The starting design was an antibody Fv directed at an HxlR-family transcriptional regulator from Acidobacteriaceae.

Target: MGVSKKEISPCPIDVTLSVIDGRWKGTILWRLLDGPMRTNELRKSIPEITERMLLRHLREMTGAGILERHQEQGLPLKVHYSITPYGLTLVPVLDALCTWGREHLKRDLAT

Starting design: VH: QVQLKESGPGLVAPSQSLSITCTVSGFSLSRRIVHWVRQPPGKGLEWLGVILWNGKTEYNSALMSRLSINRDNSKSQVFLKLNSLQTDDTAIYYCARRPSVDKPGFGYWGQGTLVTVSA VL: DIQMTQSPASLSASVGETVTITCRASENIKDQVAWYQHKQGKSPQLLVYNADELEEGVPSRFSGSGSGTQFSLKINSLQPEDFGSYYCQHHSLFIRTFGGGTKLEIK

This is the structural model for those sequences.
């Protein structure tokens, strides 16, 4: 029978994923752990990301309070992004994800 | 090309304060993090602390009551201050940096500066 | 802070031998280990990071291994220039802890 599958009370891990979910969000956050970056610097550090996808992810993470957008006055207009103090609370999570990913890759490539 | 260079007082009396300057080039302190490490004579390397791109610091818990790290971005300088010196604070002091978050080892080091704490 | 217990404290070996230095972490630190060589009168030099990733320019006779709490640095076919001190390091994202060091002397 047809059933609505709308969840009312999401699991805490689903909440976390809603903030960092996306092909590139984790990588963008990881790059920003080296410090603030301009949009074109981020794009160059992630060669396969499109500008459209990058800007969408930056907008979403800024809206979630994880990133902060800074616009420098003057011309040409310069914009850079940095991780907020709240966003830095994700550091242990990002570290765990990257480390687990490296170990996982070694497990199946041993054959 | 990334370079770091420490300069310090050489000889300091006990109970005084130590100030060491790390002058950097080839990168901006507003965009990279810098670590401090020391090696006391006859002992191993000891991590002291780090200053982040936003000026936030983390310290070795054993030393945090006496230690502060500050910077001047416009002069490309990081400062280490250690108060209430004891003779066992004698060491070679280094500043160091990881190349990137993906290469977390310290790939860049200064040459080190010897500080002797002696009456 | 994590504690890193390094052994042996000193080691003598001949040119051409293979040596292994070990490091134990006080808790699971996954693959978050770097290894350094420190020659007298020079700054420390990075050899390995992420437990088994060789730093660019480091000879392939060096290798790292381990995960969790047990880690090793192996030097195959020891050369005269390899004597000096070796240090393991736990590398969290910002905080670091060094092991006590191993002095490698050539017989």
């Amino acid at each position: 029978m047809g059933v609505s599958k709308k969840e009312i009370s999401p699991c805490p891990i689903d909440v976390t994923l809603s903030v960092i979910d996306g092909r590139w969000k984790g990588t963008i956050l990881w790059r920003l752990l080296d410090g603030p970056m301009r949009t074109n610097e981020l794009r160059k550090s992630i060669p396969e990301i499109t500008e459209r996808m990058l800007l969408r992810h930056l907008r979403e993470m800024t809206g979630a309070g994880i990133l902060e957008r800074h616009q420098e006055q003057g011309l040409p207009l310069k914009v850079h992004y940095s991780i907020t103090p709240y966003g830095l609370t994700l550091v242990p999570v990002l570290d765990a994800l990257c480390t687990w990913g490296r170990e996982h890759l070694k497990r199946d490539l041993a054959t | 090309q990334v370079q770091l260079k420490e300069s310090g007082p050489g000889l300091v009396a006990p109970s005084q304060s130590l100030s060491i300057t790390c002058t950097v080039s080839g990168f901006s302190l507003s965009r990279r993090i810098v670590h401090w490490v020391r090696q006391p004579p006859g002992k191993g390397l000891e991590w002291l602390g780090v200053i982040l791109w936003n000026g936030k610091t983390e310290y070795n818990s054993a030393l945090m009551s006496r230690l502060s790290i500050n910077r001047d971005n416009s002069k490309s300088q990081v400062f280490l201050k250690l108060n209430s010196l004891q003779t066992d604070d004698t060491a070679i002091y280094y500043c160091a940096r990881r190349p990137s978050v993906d290469k977390p080892g310290f790939g860049y080091w200064g040459q080190g500066t010897l500080v002797t704490v002696s009456a | 802070d994590i504690q890193m217990t390094q052994s042996p404290a000193s080691l003598s070996a001949s040119v051409g031998e293979t040596v292994t230095i070990t490091c134990r972490a006080s808790e699971n630190i996954k693959d978050q280990v770097a290894w350094y060589q420190h020659k007298q009168g020079k700054s420390p030099q990075l050899l390995v990071y992420n437990a088994d990733e060789l730093e660019e320019g480091v000879p392939s006779r060096f290798s790292g291994s381990g995960s969790g709490t047990q880690f090793s640095l192996k030097i195959n076919s020891l050369q005269p220039e390899d004597f000096g001190s070796y240090y393991c390091q736990h590398h969290s994202l910002f905080i670091r802890t060094f092991g006590g060091g191993t002095k490698l002397e050539i017989k």

Every structure and binding effect described here was computed, not measured. Binder residues carry H: or L: for the heavy or light chain and are numbered sequentially along each; residues without a prefix belong to the target.

The heavy chain sat over the target's Trp30 to Pro36, where a helix runs into a loop. H:Trp53 and H:Val101 supplied packing, while H:Arg98, H:Asp102 and H:Arg31 formed salt bridges with Asp34, Arg31 and Glu41, respectively. The light chain lay along the helical stretch from Val91 to Lys106, with hydrophobic contacts at Val91 and mostly polar ones beyond.

## Trial 1

H:S100N and L:N50Y were made together. H:Ser100 in CDR-H3 had grazed Asp34, and L:Asn50 in CDR-L2 had rested against Arg102. Predicted affinity rose, and this became the working design. H:Asn100 still only grazed Asp34, whereas L:Tyr50 added a hydrogen bond to Arg102. That suggests the tyrosine helped, though neither change was isolated.

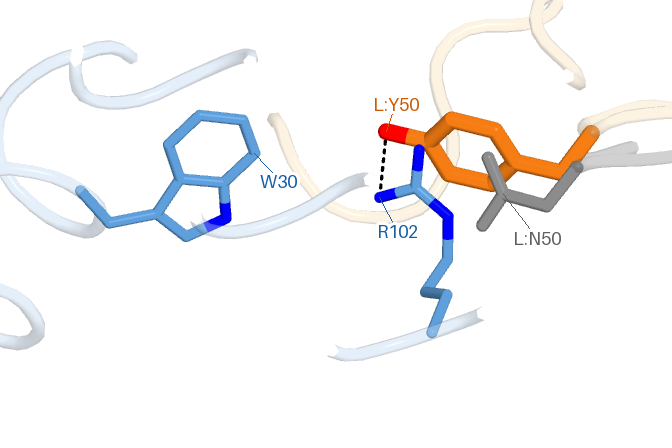
L:N50Y is shown with the old side chain in gray, the new one in orange, and the target's Trp30 and Arg102 in blue. In every panel, a dashed line is a polar contact in that particular model; the discussion ignores those that don't recur across predictions.

## Trial 2

H:R32K altered a CDR-H1 residue that skimmed Asp34, and H:V101F a CDR-H3 valine nestled against Trp30, Leu33 and Asp34. Together they decreased predicted affinity and were dropped. H:Lys32 gained a salt bridge to Asp34, but H:Phe101 traded Leu33 for Arg31, and H:Asp102 lost its bonds to Trp30 and Arg31. The ring may have crowded out its neighbor.

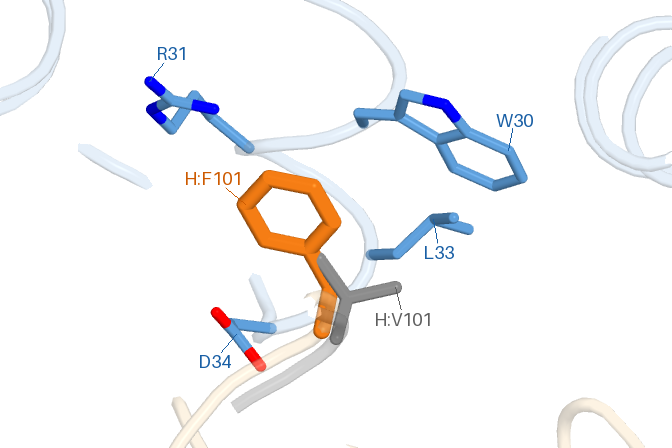
H:V101F is shown with Trp30, Arg31, Leu33 and Asp34.

## Trial 3

L:F94Y added a hydroxyl to a CDR-L3 ring that, in the working design, just brushed Leu33. Modelled association seemed to hold, and the change was not kept. L:Tyr94 hydrogen-bonded to the Leu33 backbone, perhaps only repaying the cost of taking the hydroxyl out of water.

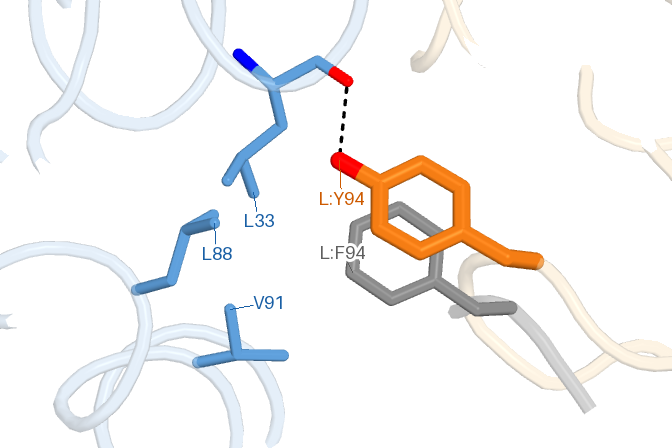
L:F94Y is shown with Leu33, Leu88 and Val91.

## Trial 4

H:R32K, at the fringe of Asp34, was paired with L:L93W, replacing a CDR-L3 leucine that lay against Leu33 and Val91. The prediction was an essentially unchanged binder, so neither was kept. H:Lys32 again bridged to Asp34 and L:Trp93 added Trp30 and Asp95, but H:Trp53 lost contact with Asp34. Gains and losses may have cancelled.

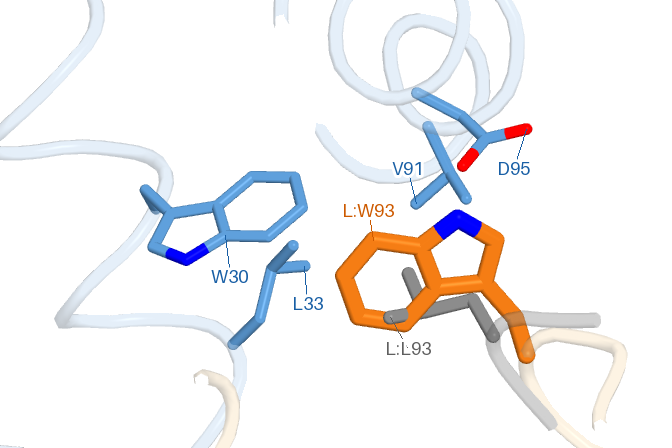
L:L93W is shown with Trp30, Leu33, Val91 and Asp95.

## Trial 5

L:D52S removed the CDR-L2 carboxylate that paired with Lys106. The computed outcome was flat for binding, and the aspartate stayed. L:Ser52 hydrogen-bonded to the same lysine, suggesting that a neutral polar partner was enough there.

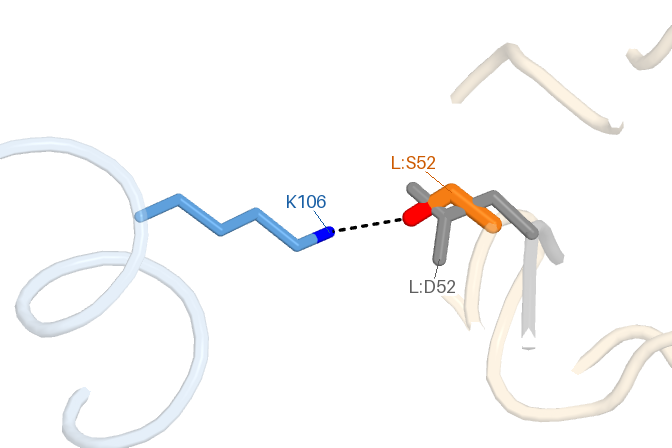
L:D52S is shown with Lys106.

## Trial 6

H:V101F alone replaced the valine that touched Trp30, Leu33 and Asp34. Predicted affinity fell, and the valine stayed. H:Phe101 leaned on Arg31 and Asp34 but lacked the valine's backbone hydrogen bond to Asp34, and H:Asp102 again lost both partners. This change could therefore account for the decline in trial 2.

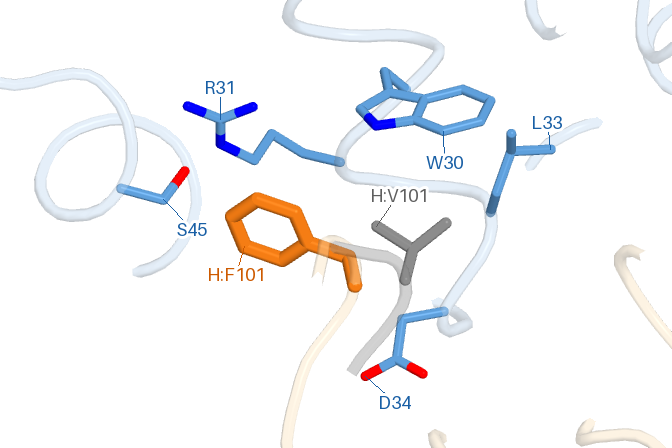
H:V101F is shown with Trp30, Arg31, Leu33, Asp34 and Ser45.

## Trial 7

H:R32H replaced the arginine that skimmed Asp34. The change did not appreciably alter predicted affinity and was set aside. The histidine was just as marginal a contact, and H:Trp53 slipped off Asp34. This CDR-H1 position appeared to contribute little.

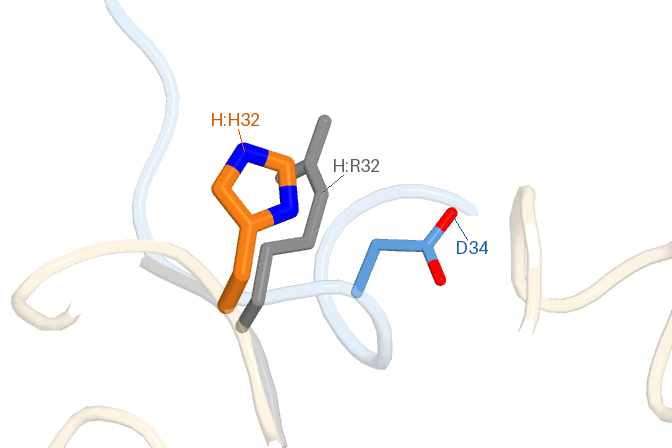
H:R32H is shown with Asp34.

## Trial 8

L:Q32R and L:Y50D replaced the residues hydrogen-bonded to Asp95 and Arg102, respectively. Modelled association seemed to deteriorate sharply, and both were discarded. The binder could not be placed reliably, so no new contacts could explain the loss or divide it between the changes.

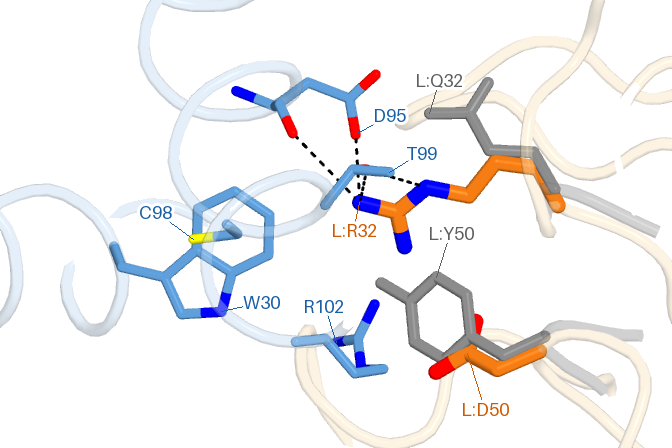
L:Q32R and L:Y50D are shown with Trp30, Asp95, Cys98, Thr99 and Arg102.

## Trial 9

H:W53L shrank the CDR-H2 residue spanning Leu33, Asp34, Gly35, Pro36 and Leu88. Alongside it, L:D31Q neutralized a CDR-L1 aspartate that paired with Arg102 but sat near the like-charged Glu103. The pair made for a worse predicted binder and was dropped. The pose shifted, leaving H:Leu53 on Leu33 alone and L:Gln31 without a lasting partner. Either the lost packing or the lost salt bridge could have been responsible.

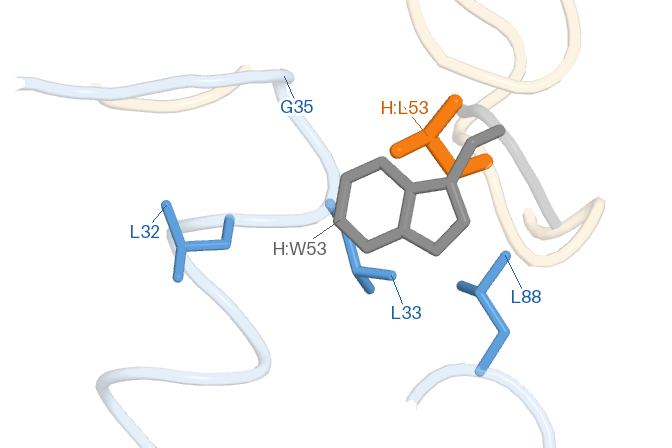
H:W53L is shown with Leu32, Leu33, Gly35 and Leu88, with the old binder laid onto the new pose.

## Trial 10

L:L93I moved the branch point of the side chain lying against Leu33 and Val91. The computed outcome was positive for binding, and the change joined the working design. L:Ile93 kept Val91 and exchanged Leu33 for Trp30. Branching nearer the backbone may have suited this hydrophobic patch.

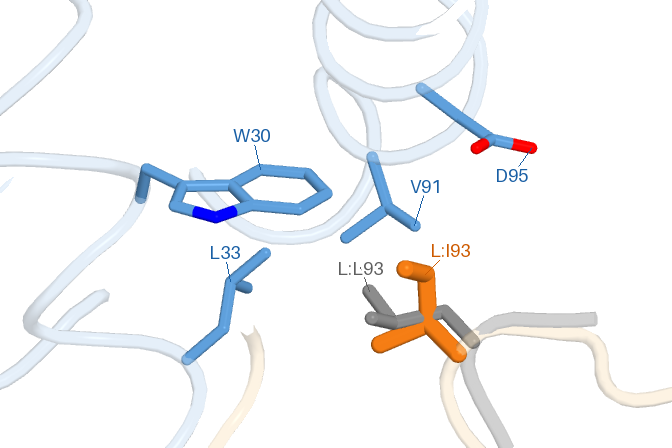
L:L93I is shown with Trp30, Leu33, Val91 and Asp95.

## Trial 11

L:I93V trimmed a carbon from the isoleucine touching Trp30 and Val91. Predicted affinity rose, and the valine was carried forward. It kept both contacts and added Asp95. Tryptophan had reached these residues too, without benefit in trial 4, so a compact, beta-branched shape seemed a likelier explanation than the contacts themselves.

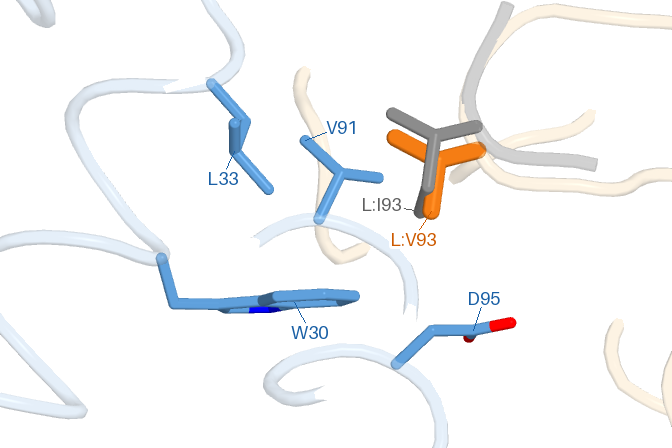
L:I93V is shown with Trp30, Leu33, Val91 and Asp95.

## Trial 12

H:V101F was repeated with L:Val93 in place, again replacing the valine against Trp30, Leu33 and Asp34. The change greatly decreased predicted affinity and was rejected. The backbone bond to Asp34 survived, but the ring again met Arg31 and H:Asp102 lost its hydrogen bond and salt bridge. That recurring loss was the likely cause, although the contacts did not explain the steeper drop.

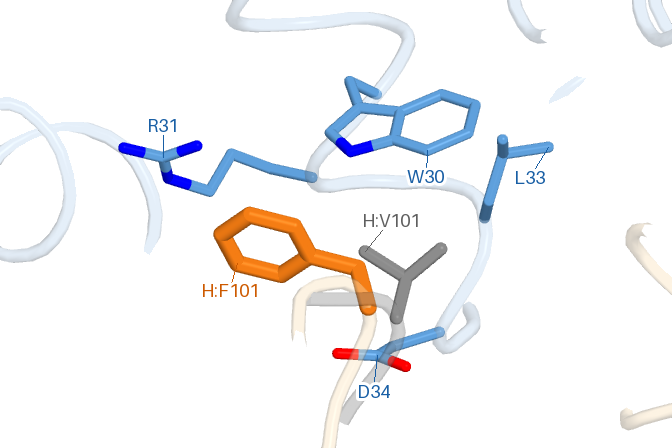
H:V101F is shown with Trp30, Arg31, Leu33 and Asp34.

## Trial 13

L:Y50Q replaced the tyrosine bonded to Arg102, and L:F94Y the ring now seated on Leu88 and Val91. Modelled association seemed to hold, and the working design stood. L:Gln50 lay against Arg102 without the hydrogen bond, while L:Tyr94 kept Val91 and bonded to the Leu33 backbone. L:Gln32 also gained a hydrogen bond to Thr99, and L:Val93 reached Leu33. These gains may have offset the losses.

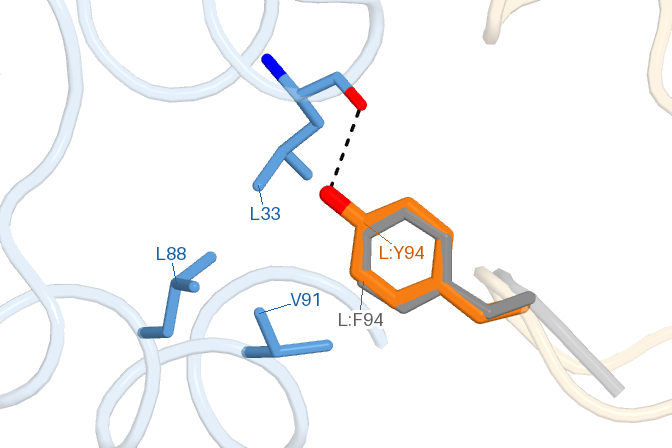
L:F94Y is shown with Leu33, Leu88 and Val91.

## Trial 14

L:F94L took away the aromatic ring resting on Leu88 and Val91. It made for a worse predicted binder, so the phenylalanine stayed. L:Leu94 found no consistent contact, probably because it lacked the reach of phenylalanine or tyrosine.

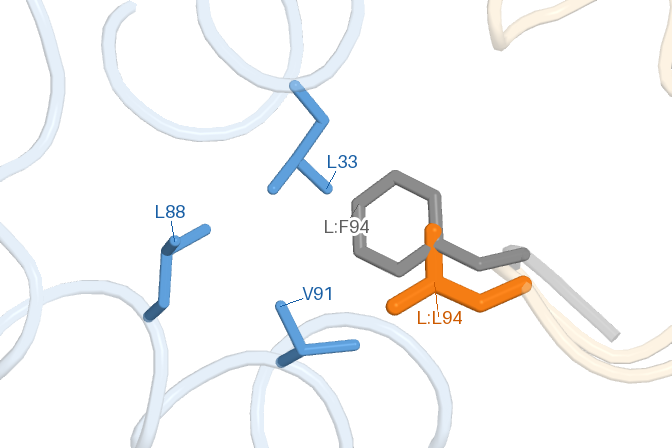
L:F94L is shown with Leu33, Leu88 and Val91.

## Trial 15

L:Y50D alone replaced the tyrosine that lay along Arg102 and hydrogen-bonded to it. The computed outcome was negative for binding, and the change was dropped. Despite its complementary charge, L:Asp50 did not stably engage the target, suggesting that packing against the arginine mattered more. The decline was milder than in trial 8, hinting that L:Q32R had also hurt, though the working designs differed.

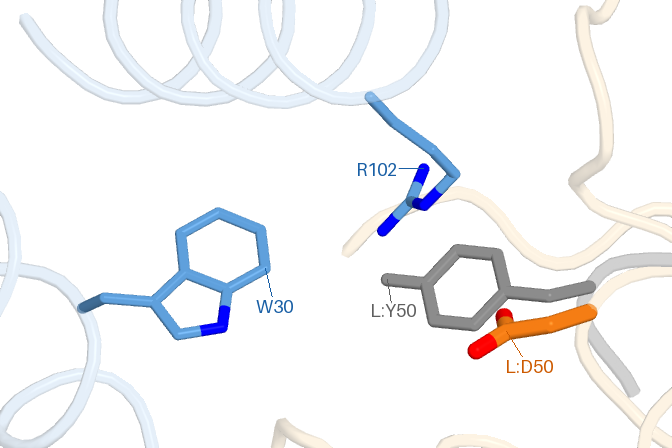
L:Y50D is shown with Trp30 and Arg102.

## Trial 16

H:W53L alone replaced the tryptophan covering Leu33 through Pro36 and Leu88. Predicted affinity fell steeply, and the tryptophan stayed. No dependable pose emerged, but leucine presumably could not cover the surface that the broad indole had. Why this was more damaging than the pair in trial 9 remained unclear.

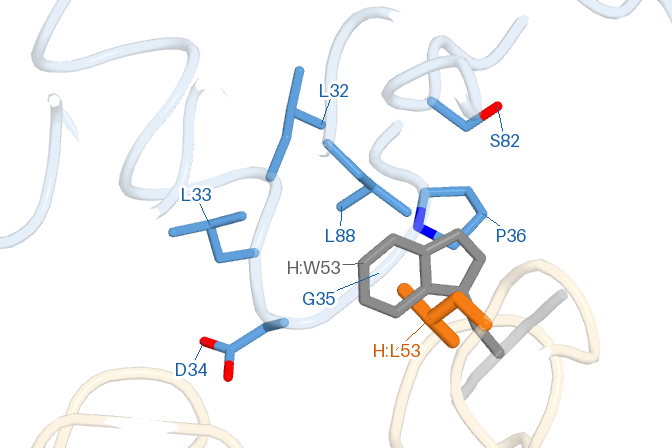
H:W53L is shown with Leu32 through Pro36, Ser82 and Leu88, with the variant laid onto the earlier design's pose.

## Trial 17

H:R98K replaced the CDR-H3 arginine holding both Asp34 and the Leu33 backbone, while L:Y50F removed the hydroxyl from the tyrosine bonded to Arg102. The changes decreased predicted affinity and were not kept. H:Lys98 scarcely reached Asp34, and L:Phe50 retained only packing against Arg102. Lysine probably could not reproduce arginine's forked bonding, but neither change was tested alone.

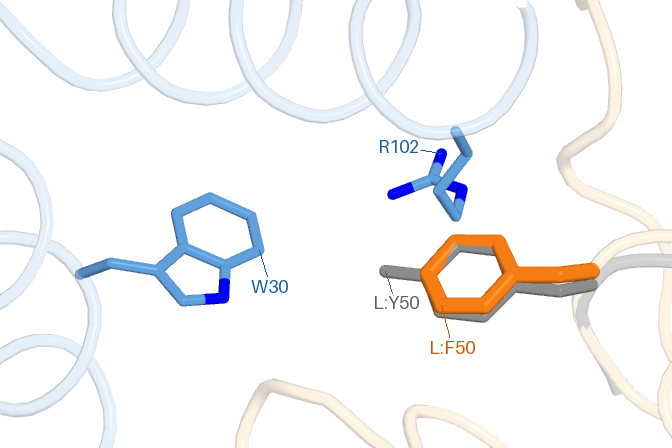
L:Y50F is shown with Trp30 and Arg102.

## The resulting design

The best design was the one from trial 11, carrying H:S100N, L:N50Y and L:L93V. It was predicted to bind far better than the start, with moderate confidence in the modelled interface.

Final design: VH: QVQLKESGPGLVAPSQSLSITCTVSGFSLSRRIVHWVRQPPGKGLEWLGVILWNGKTEYNSALMSRLSINRDNSKSQVFLKLNSLQTDDTAIYYCARRPNVDKPGFGYWGQGTLVTVSA VL: DIQMTQSPASLSASVGETVTITCRASENIKDQVAWYQHKQGKSPQLLVYYADELEEGVPSRFSGSGSGTQFSLKINSLQPEDFGSYYCQHHSVFIRTFGGGTKLEIK

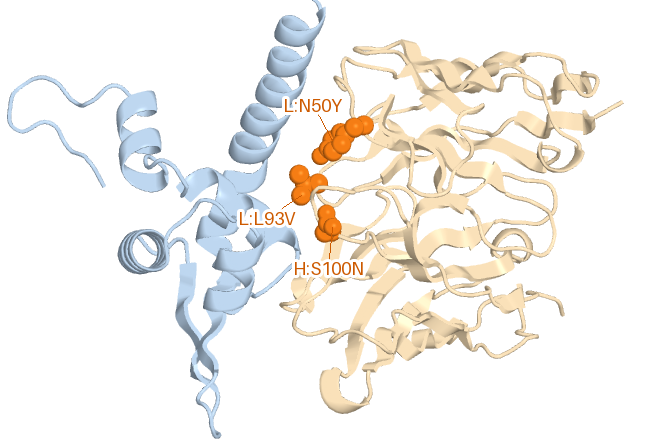
The final complex is shown with the target in pale blue, the binder in pale orange, and side chains that differ from the start as orange spheres.

On the heavy chain, the predictions favor a broad aromatic, H:Trp53, across Leu33 to Pro36, and a small hydrophobic residue, H:Val101, that leaves H:Asp102 free to engage Trp30 and Arg31. Less directly, they support keeping H:Arg98 on Asp34. On the light chain, they favor compact, beta-branched L:Val93 against Trp30 and Val91, an aromatic at L:94, and a side chain at L:50 that lies along Arg102, such as tyrosine. L:Asp31 and L:Gln32 were changed only in unfavorable pairs and are safest retained, while H:32 and L:52 appear tolerant.

The predictions argue against phenylalanine at H:101, leucine at H:53 or L:94, and aspartate at L:50. Across this site, they favor side chains that fit closely and preserve their neighbors' bonds over those that merely add bulk or a complementary charge.